# A nanobody against UPF0125 protein E6H57_08015

The nanobody covers a largely hydrophobic helical patch, a neighbouring strand and nearby loops on its target, UPF0125 protein E6H57_08015 from Pseudomonadota. Every structure and every change in binding here is predicted, not measured.

Target sequence: MATIRVEVVYARPEGADAVTVRLASDATVADALVASGILQRHPEALGSKVGIFGKLVAHDVRIADGDRVEIYRPLAIDPKEARRARAKQSKAARARRKRVR

Starting nanobody: QVQLVESGGGLVQPGGSLRLSCAASGINLDFAIWGWYRQAPGKQRELVARSIFGDIKSYADSVKGRFTISRDNDKSTVYLQMNSLKPEDTAVYYCNIRVPDDEENSLDYSWGQGTQVTVSS

Numbering runs sequentially along each chain, without an antibody scheme. All mutations are in the binder, and each trial modifies and is compared with the incumbent, the best design so far.

## I33L + L107F

Problem: Should I expect I33L + L107F to leave binding intact, or change it?

Solution: Change it, greatly for the worse, the prediction says. Binder Ile33 in CDR1 rests on target Ala30, Asp31 and Val34, while Leu107 in CDR3 meets target Leu23, Asp31, Val34 and Ala35. The variant has no reliable docked position, so the starting design stays. Reshaped side chains may fit this shared patch poorly, but neither mutation can be blamed alone.

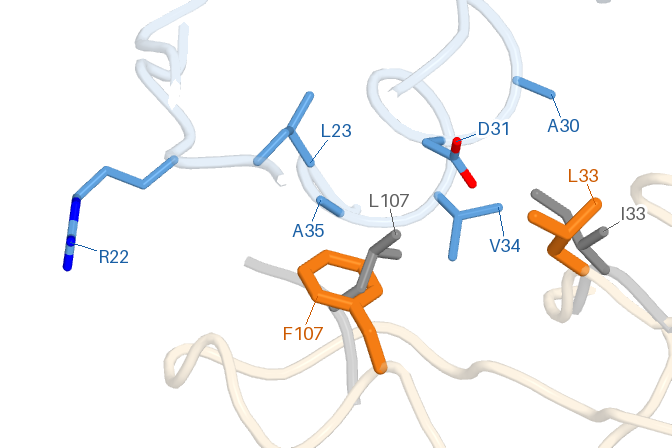
I33L + L107F near target Asp31 and Val34, with old side chains gray, new ones orange and target residues blue. Only one of the repeated predictions is pictured each time, with dashes for its possible hydrogen bonds; the text goes by what most predictions agree on, which may be fewer bonds.

## F53L

Problem: Is F53L predicted to bind better, worse or the same?

Solution: Better. In CDR2, Phe53 touches target Leu33, Val34, Leu39, Leu46 and His59, and leucine keeps only the first three. A smaller aliphatic side chain perhaps settles more comfortably into this hydrophobic cluster. F53L becomes the incumbent.

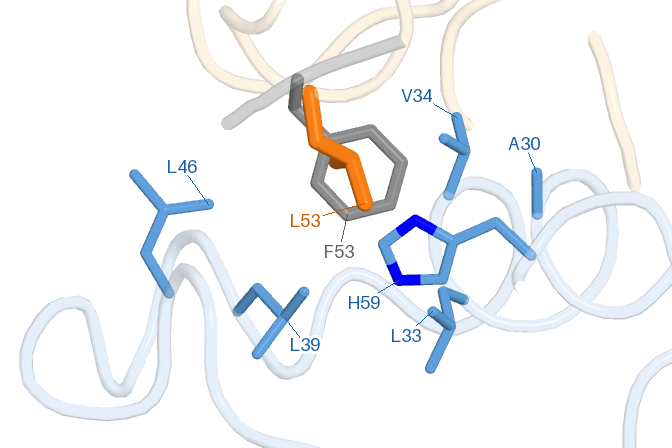
F53L among target Leu33, Val34 and Leu39.

## S106Y

Problem: What is S106Y likely to do to binding?

Solution: Likely diminish it. Ser106 in CDR3 hydrogen-bonds to the backbone of target Arg22. Tyrosine bonds to Arg22 and leans against it, but its bulky ring may be awkward beside the strand. Serine stays.

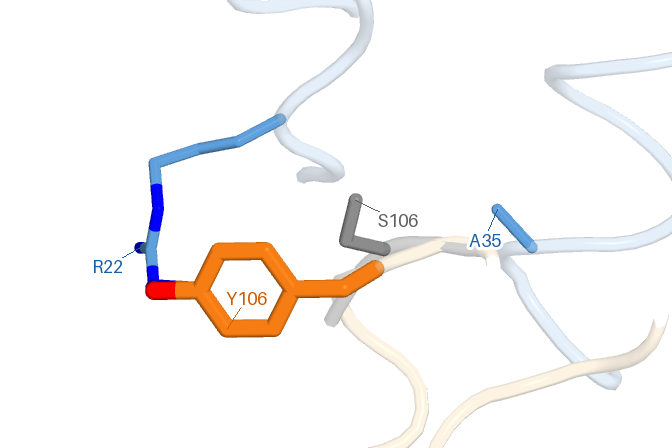
S106Y beside target Arg22.

## L53F + S106I

Problem: Would L53F + S106I help or hurt the modelled interaction?

Solution: Hurt. Phe53 regains target Leu46, and Ile106 replaces the hydrogen bond to target Arg22 with packing. Binder Asn105 picks up target Val21 but loses its backbone bond to Arg22. Undoing F53L plausibly contributes, while isoleucine's share is unknown. Neither mutation is kept.

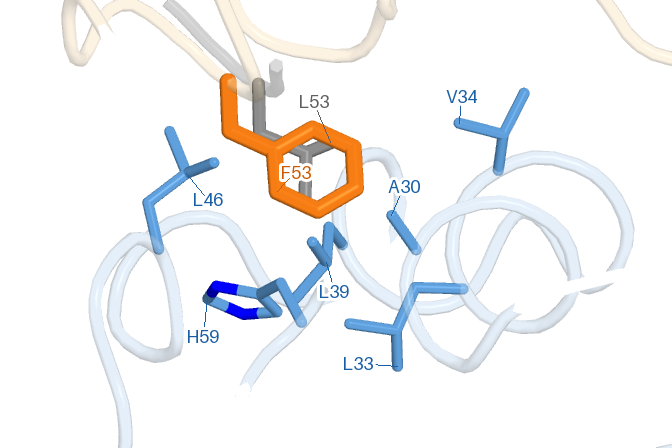
L53F near target Leu33, Val34, Leu39 and Leu46.

## N105E

Problem: Should I expect N105E to alter binding?

Solution: No, predicted binding is essentially intact. This CDR3 position bonds to target Arg22 backbone to backbone, which glutamate does just as asparagine does. The incumbent stands.

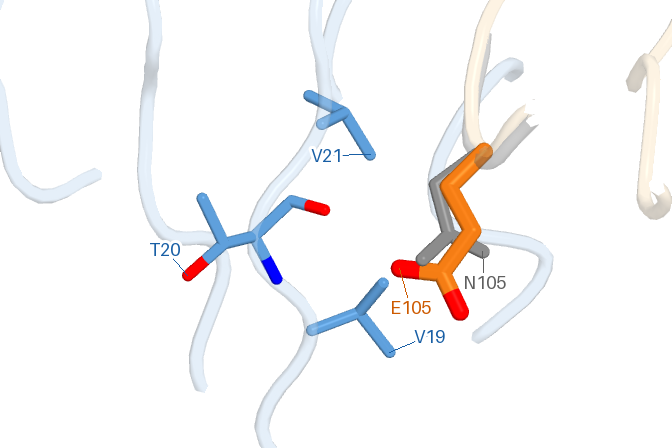
N105E beside target Val19, Thr20 and Val21.

## S58Y

Problem: How would you tag S58Y in the prediction: better, worse or tie?

Solution: Better. Neither serine nor tyrosine at this CDR2 position touches the target consistently, so contacts do not explain the gain. Tyr58 joins Leu53 in the incumbent.

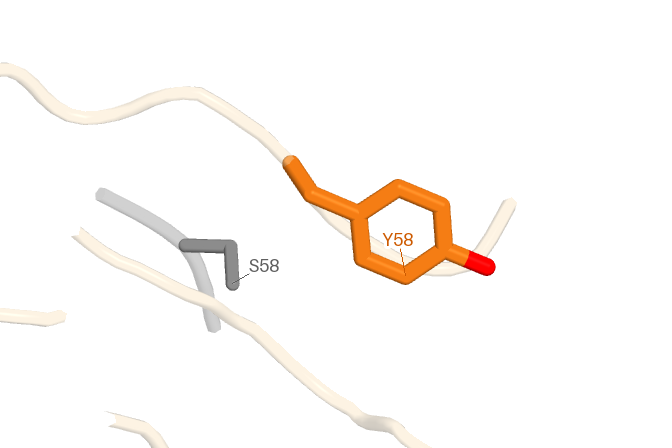
S58Y, with no target residue close enough to be drawn.

## F31W

Problem: What is F31W expected to do to binding?

Solution: Diminish it. Both rings at this CDR1 position lie against target Leu39, Gln40 and Leu46. With tryptophan, binder Asn105 gains target Val21, but binder Leu53 loses target Leu33 and Leu39. The larger ring may disturb the adjacent packing, and Phe31 stays.

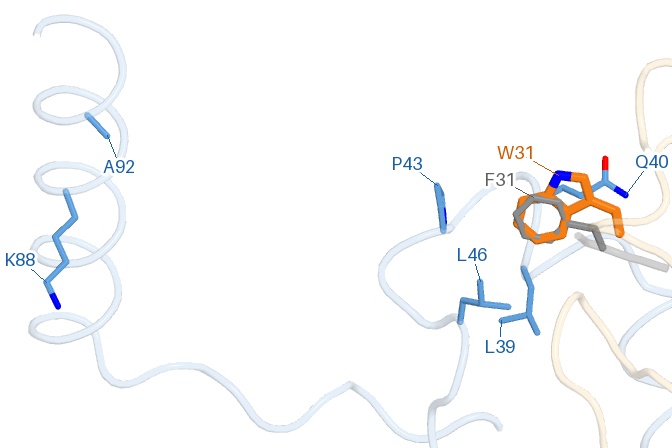
F31W against target Leu39, Gln40 and Leu46.

## P100Q + Y109E

Problem: Would P100Q + Y109E help or hurt predicted binding?

Solution: Help. In CDR3, Pro100 touches target Val34, whereas Gln100 reaches target Ala35 and Gly37 and hydrogen-bonds to Gln40. Tyr109 only grazes target Ala24 and Asp31, and Glu109 makes no lasting contact. The binder also repositions. Glutamine's amide may suit the patch's polar rim, but the credit belongs to the pair, and both enter the incumbent.

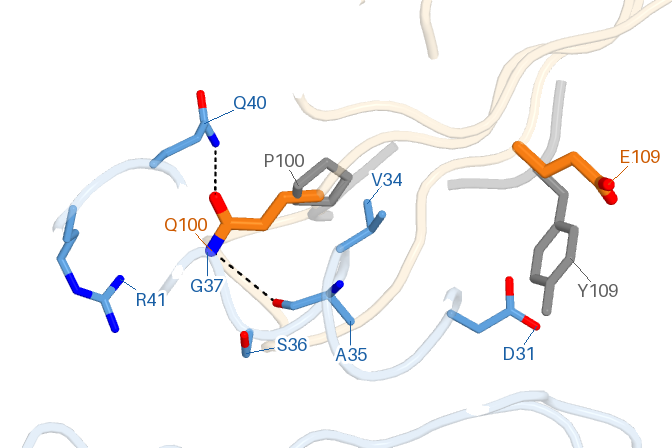
P100Q + Y109E near target Ala35, Gly37 and Gln40.

## I27W + I33K

Problem: Should I expect I27W + I33K to preserve binding or change it?

Solution: Change it, with a large predicted loss. In CDR1, Ile27 has no regular target contact, while Ile33 sits on target Ala30, Asp31 and Val34. The variant finds no dependable placement and is dropped. Burying lysine's charge could be costly even near an aspartate, though Trp27 may also matter.

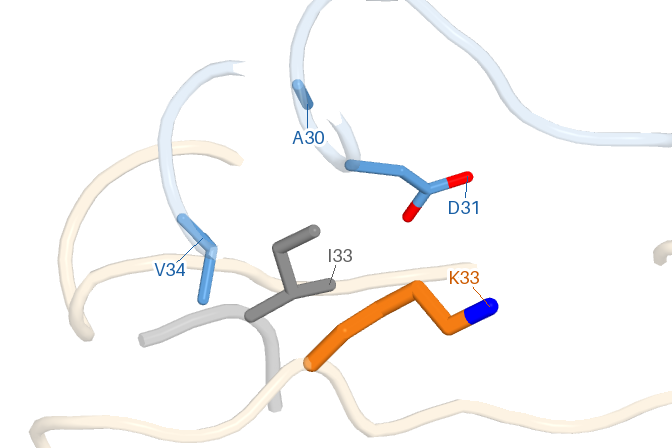
I33K beside target Ala30, Asp31 and Val34.

## N105I

Problem: Does N105I come out better, worse or tied in computed binding?

Solution: Tied. Isoleucine keeps the backbone bond to target Arg22 and adds packing on Val21. The binder shifts and its Leu53 reaches target Leu46, yet the incumbent stands.

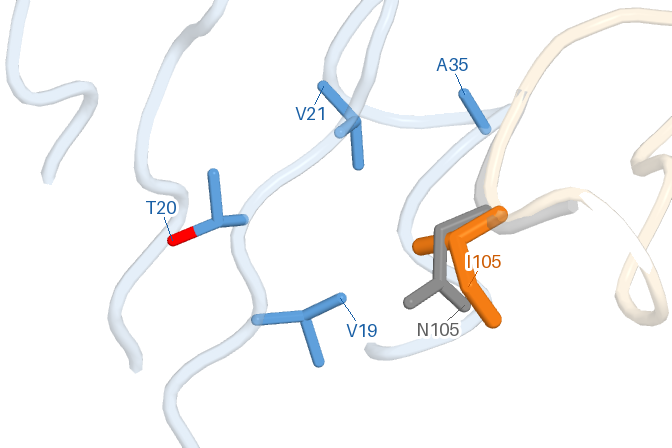
N105I beside target Val21.

## N28D + S106T

Problem: What is N28D + S106T likely to do to binding?

Solution: Likely nothing. Asn28 in CDR1 merely brushes target Lys88 and Gln89, and aspartate forms no stable contact. Thr106 has a hydroxyl like serine and keeps the bond to target Arg22's backbone, while binder Asn105 gains target Val21. Neither mutation is adopted.

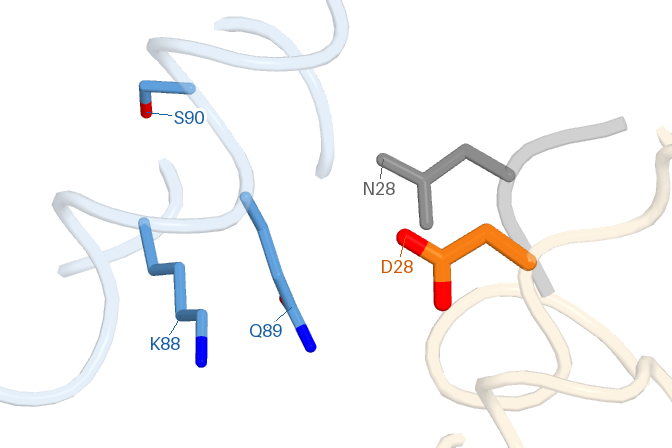
N28D near target Lys88 and Gln89.

## D30P + L53M

Problem: Is D30P + L53M predicted to help or hurt?

Solution: Hurt. Asp30 in CDR1 rests against target Lys88, while proline only skims target Leu46. Met53 adds target Leu46 to leucine's contacts, and the binder moves, bringing its Ile56 onto target His59. Losing an acid near lysine, stiffening the loop or lengthening residue 53 could each be responsible. The incumbent stays.

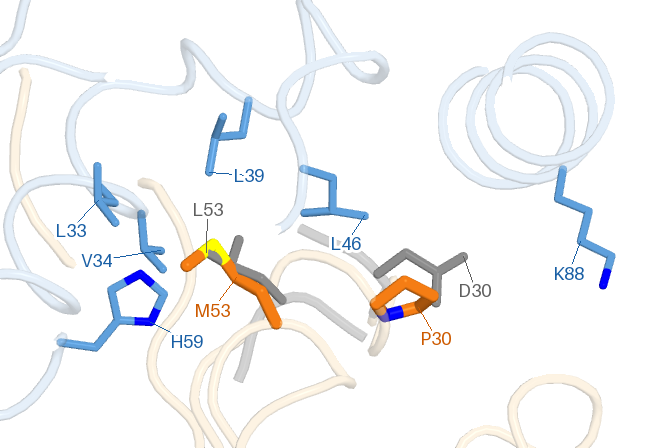
D30P + L53M near target Leu39, Leu46 and Lys88.

## N105Y

Problem: Should I expect N105Y to leave binding intact?

Solution: Yes, by prediction. Tyrosine covers target Val19 and Val21 and retains the backbone bond to Arg22, while binder Gln100 loses target Gly37. The backbone seems to be what counts here, and Asn105 stays.

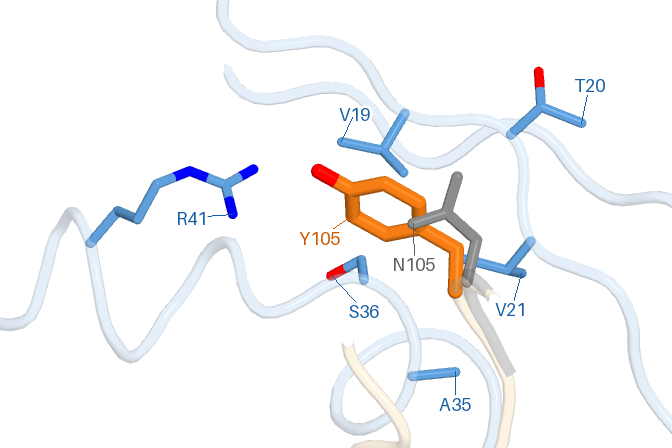
N105Y against target Val19 and Val21.

## D55F

Problem: Which predicted tag fits D55F: better, worse or tie?

Solution: Tie. Asp55 in CDR2 has no persistent target contact, whereas phenylalanine reaches target Gly47. The binder shifts and its Gln100 loses target Gly37. The new contact brings no net benefit, so Asp55 stays.

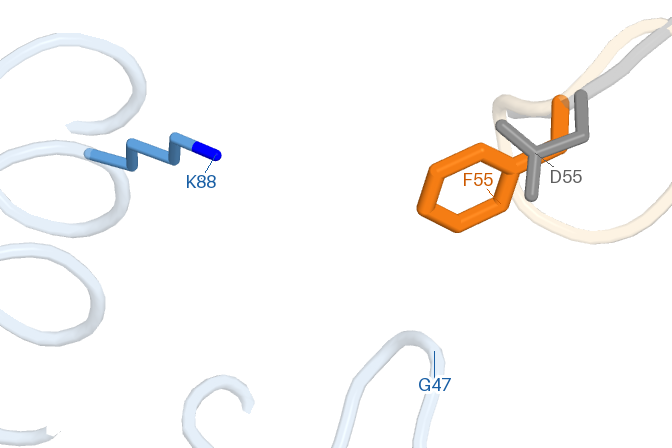
D55F near target Gly47.

## F31T

Problem: What is F31T likely to do to binding?

Solution: Likely weaken it. The incumbent's Phe31 spans target Leu39, Gln40, Leu46 and Gln89. Threonine keeps the first two and hydrogen-bonds to Gln40. The binder moves, with its Ile56 gaining target His59 and its Asn105 gaining target Val21. These additions apparently cannot replace the ring's hydrophobic coverage, and Phe31 stays.

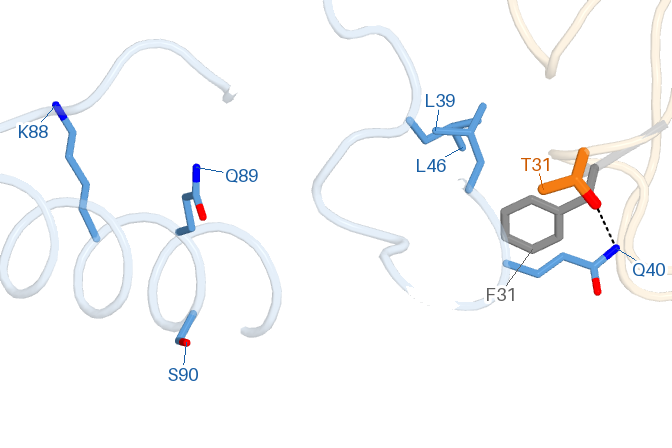
F31T near target Leu39, Gln40 and Leu46.

## S106K

Problem: Would S106K help or hurt the computed interaction?

Solution: Neither, really. Lysine trades the hydrogen bond to target Arg22's backbone for packing on that residue, as the binder shifts and its Asn105 gains target Val21. Serine's bond therefore looks replaceable, and a flexible chain may fit where tyrosine's ring struggles. The incumbent stands.

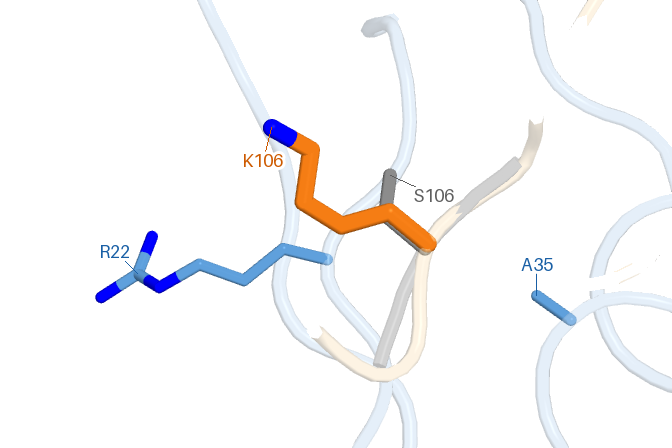
S106K beside target Arg22.

## The resulting design

The best design carries F53L + S58Y + P100Q + Y109E. It is predicted to bind far better than the start, with a confidently modelled interface.

Final nanobody: QVQLVESGGGLVQPGGSLRLSCAASGINLDFAIWGWYRQAPGKQRELVARSILGDIKYYADSVKGRFTISRDNDKSTVYLQMNSLKPEDTAVYYCNIRVQDDEENSLDESWGQGTQVTVSS

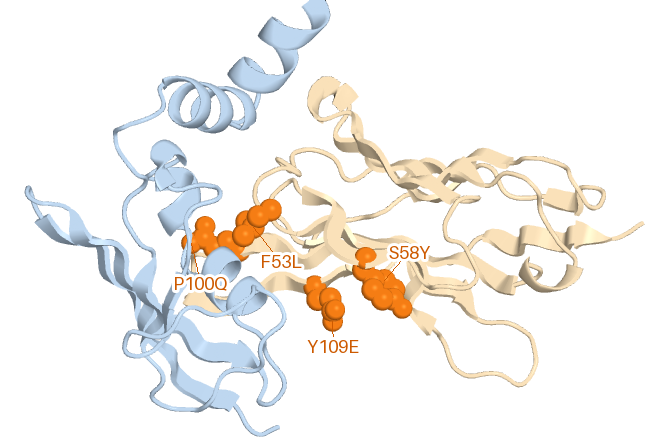
The whole final complex, with the target pale blue, the binder pale orange and side chains that differ from the start as orange spheres.

## What this target wants

The predictions favor closely fitted hydrophobic side chains over the helical patch. Binder Ile33, Leu53 and Leu107 converge on target Val34, and binder Ile52 covers target Ala30 and His59. Leucine outperforms phenylalanine at binder position 53, while position 31 prefers phenylalanine to both tryptophan and threonine.

Polar contacts border this core. Binder Arg98 forms a salt bridge with target Asp31, and binder Asp30 meets target Lys88. Binder Gln100, favored together with Glu109, bonds to target Gln40. Binder positions 105 and 106 hold target Arg22's backbone, and 105 accepts varied side chains. Tyr58 is favored without a steady contact.

The predictions argue against tyrosine at binder position 106 and urge caution at Ile33, where both replacements, each paired with another mutation, fare far worse. Extra contacts alone are a poor reason to enlarge a side chain.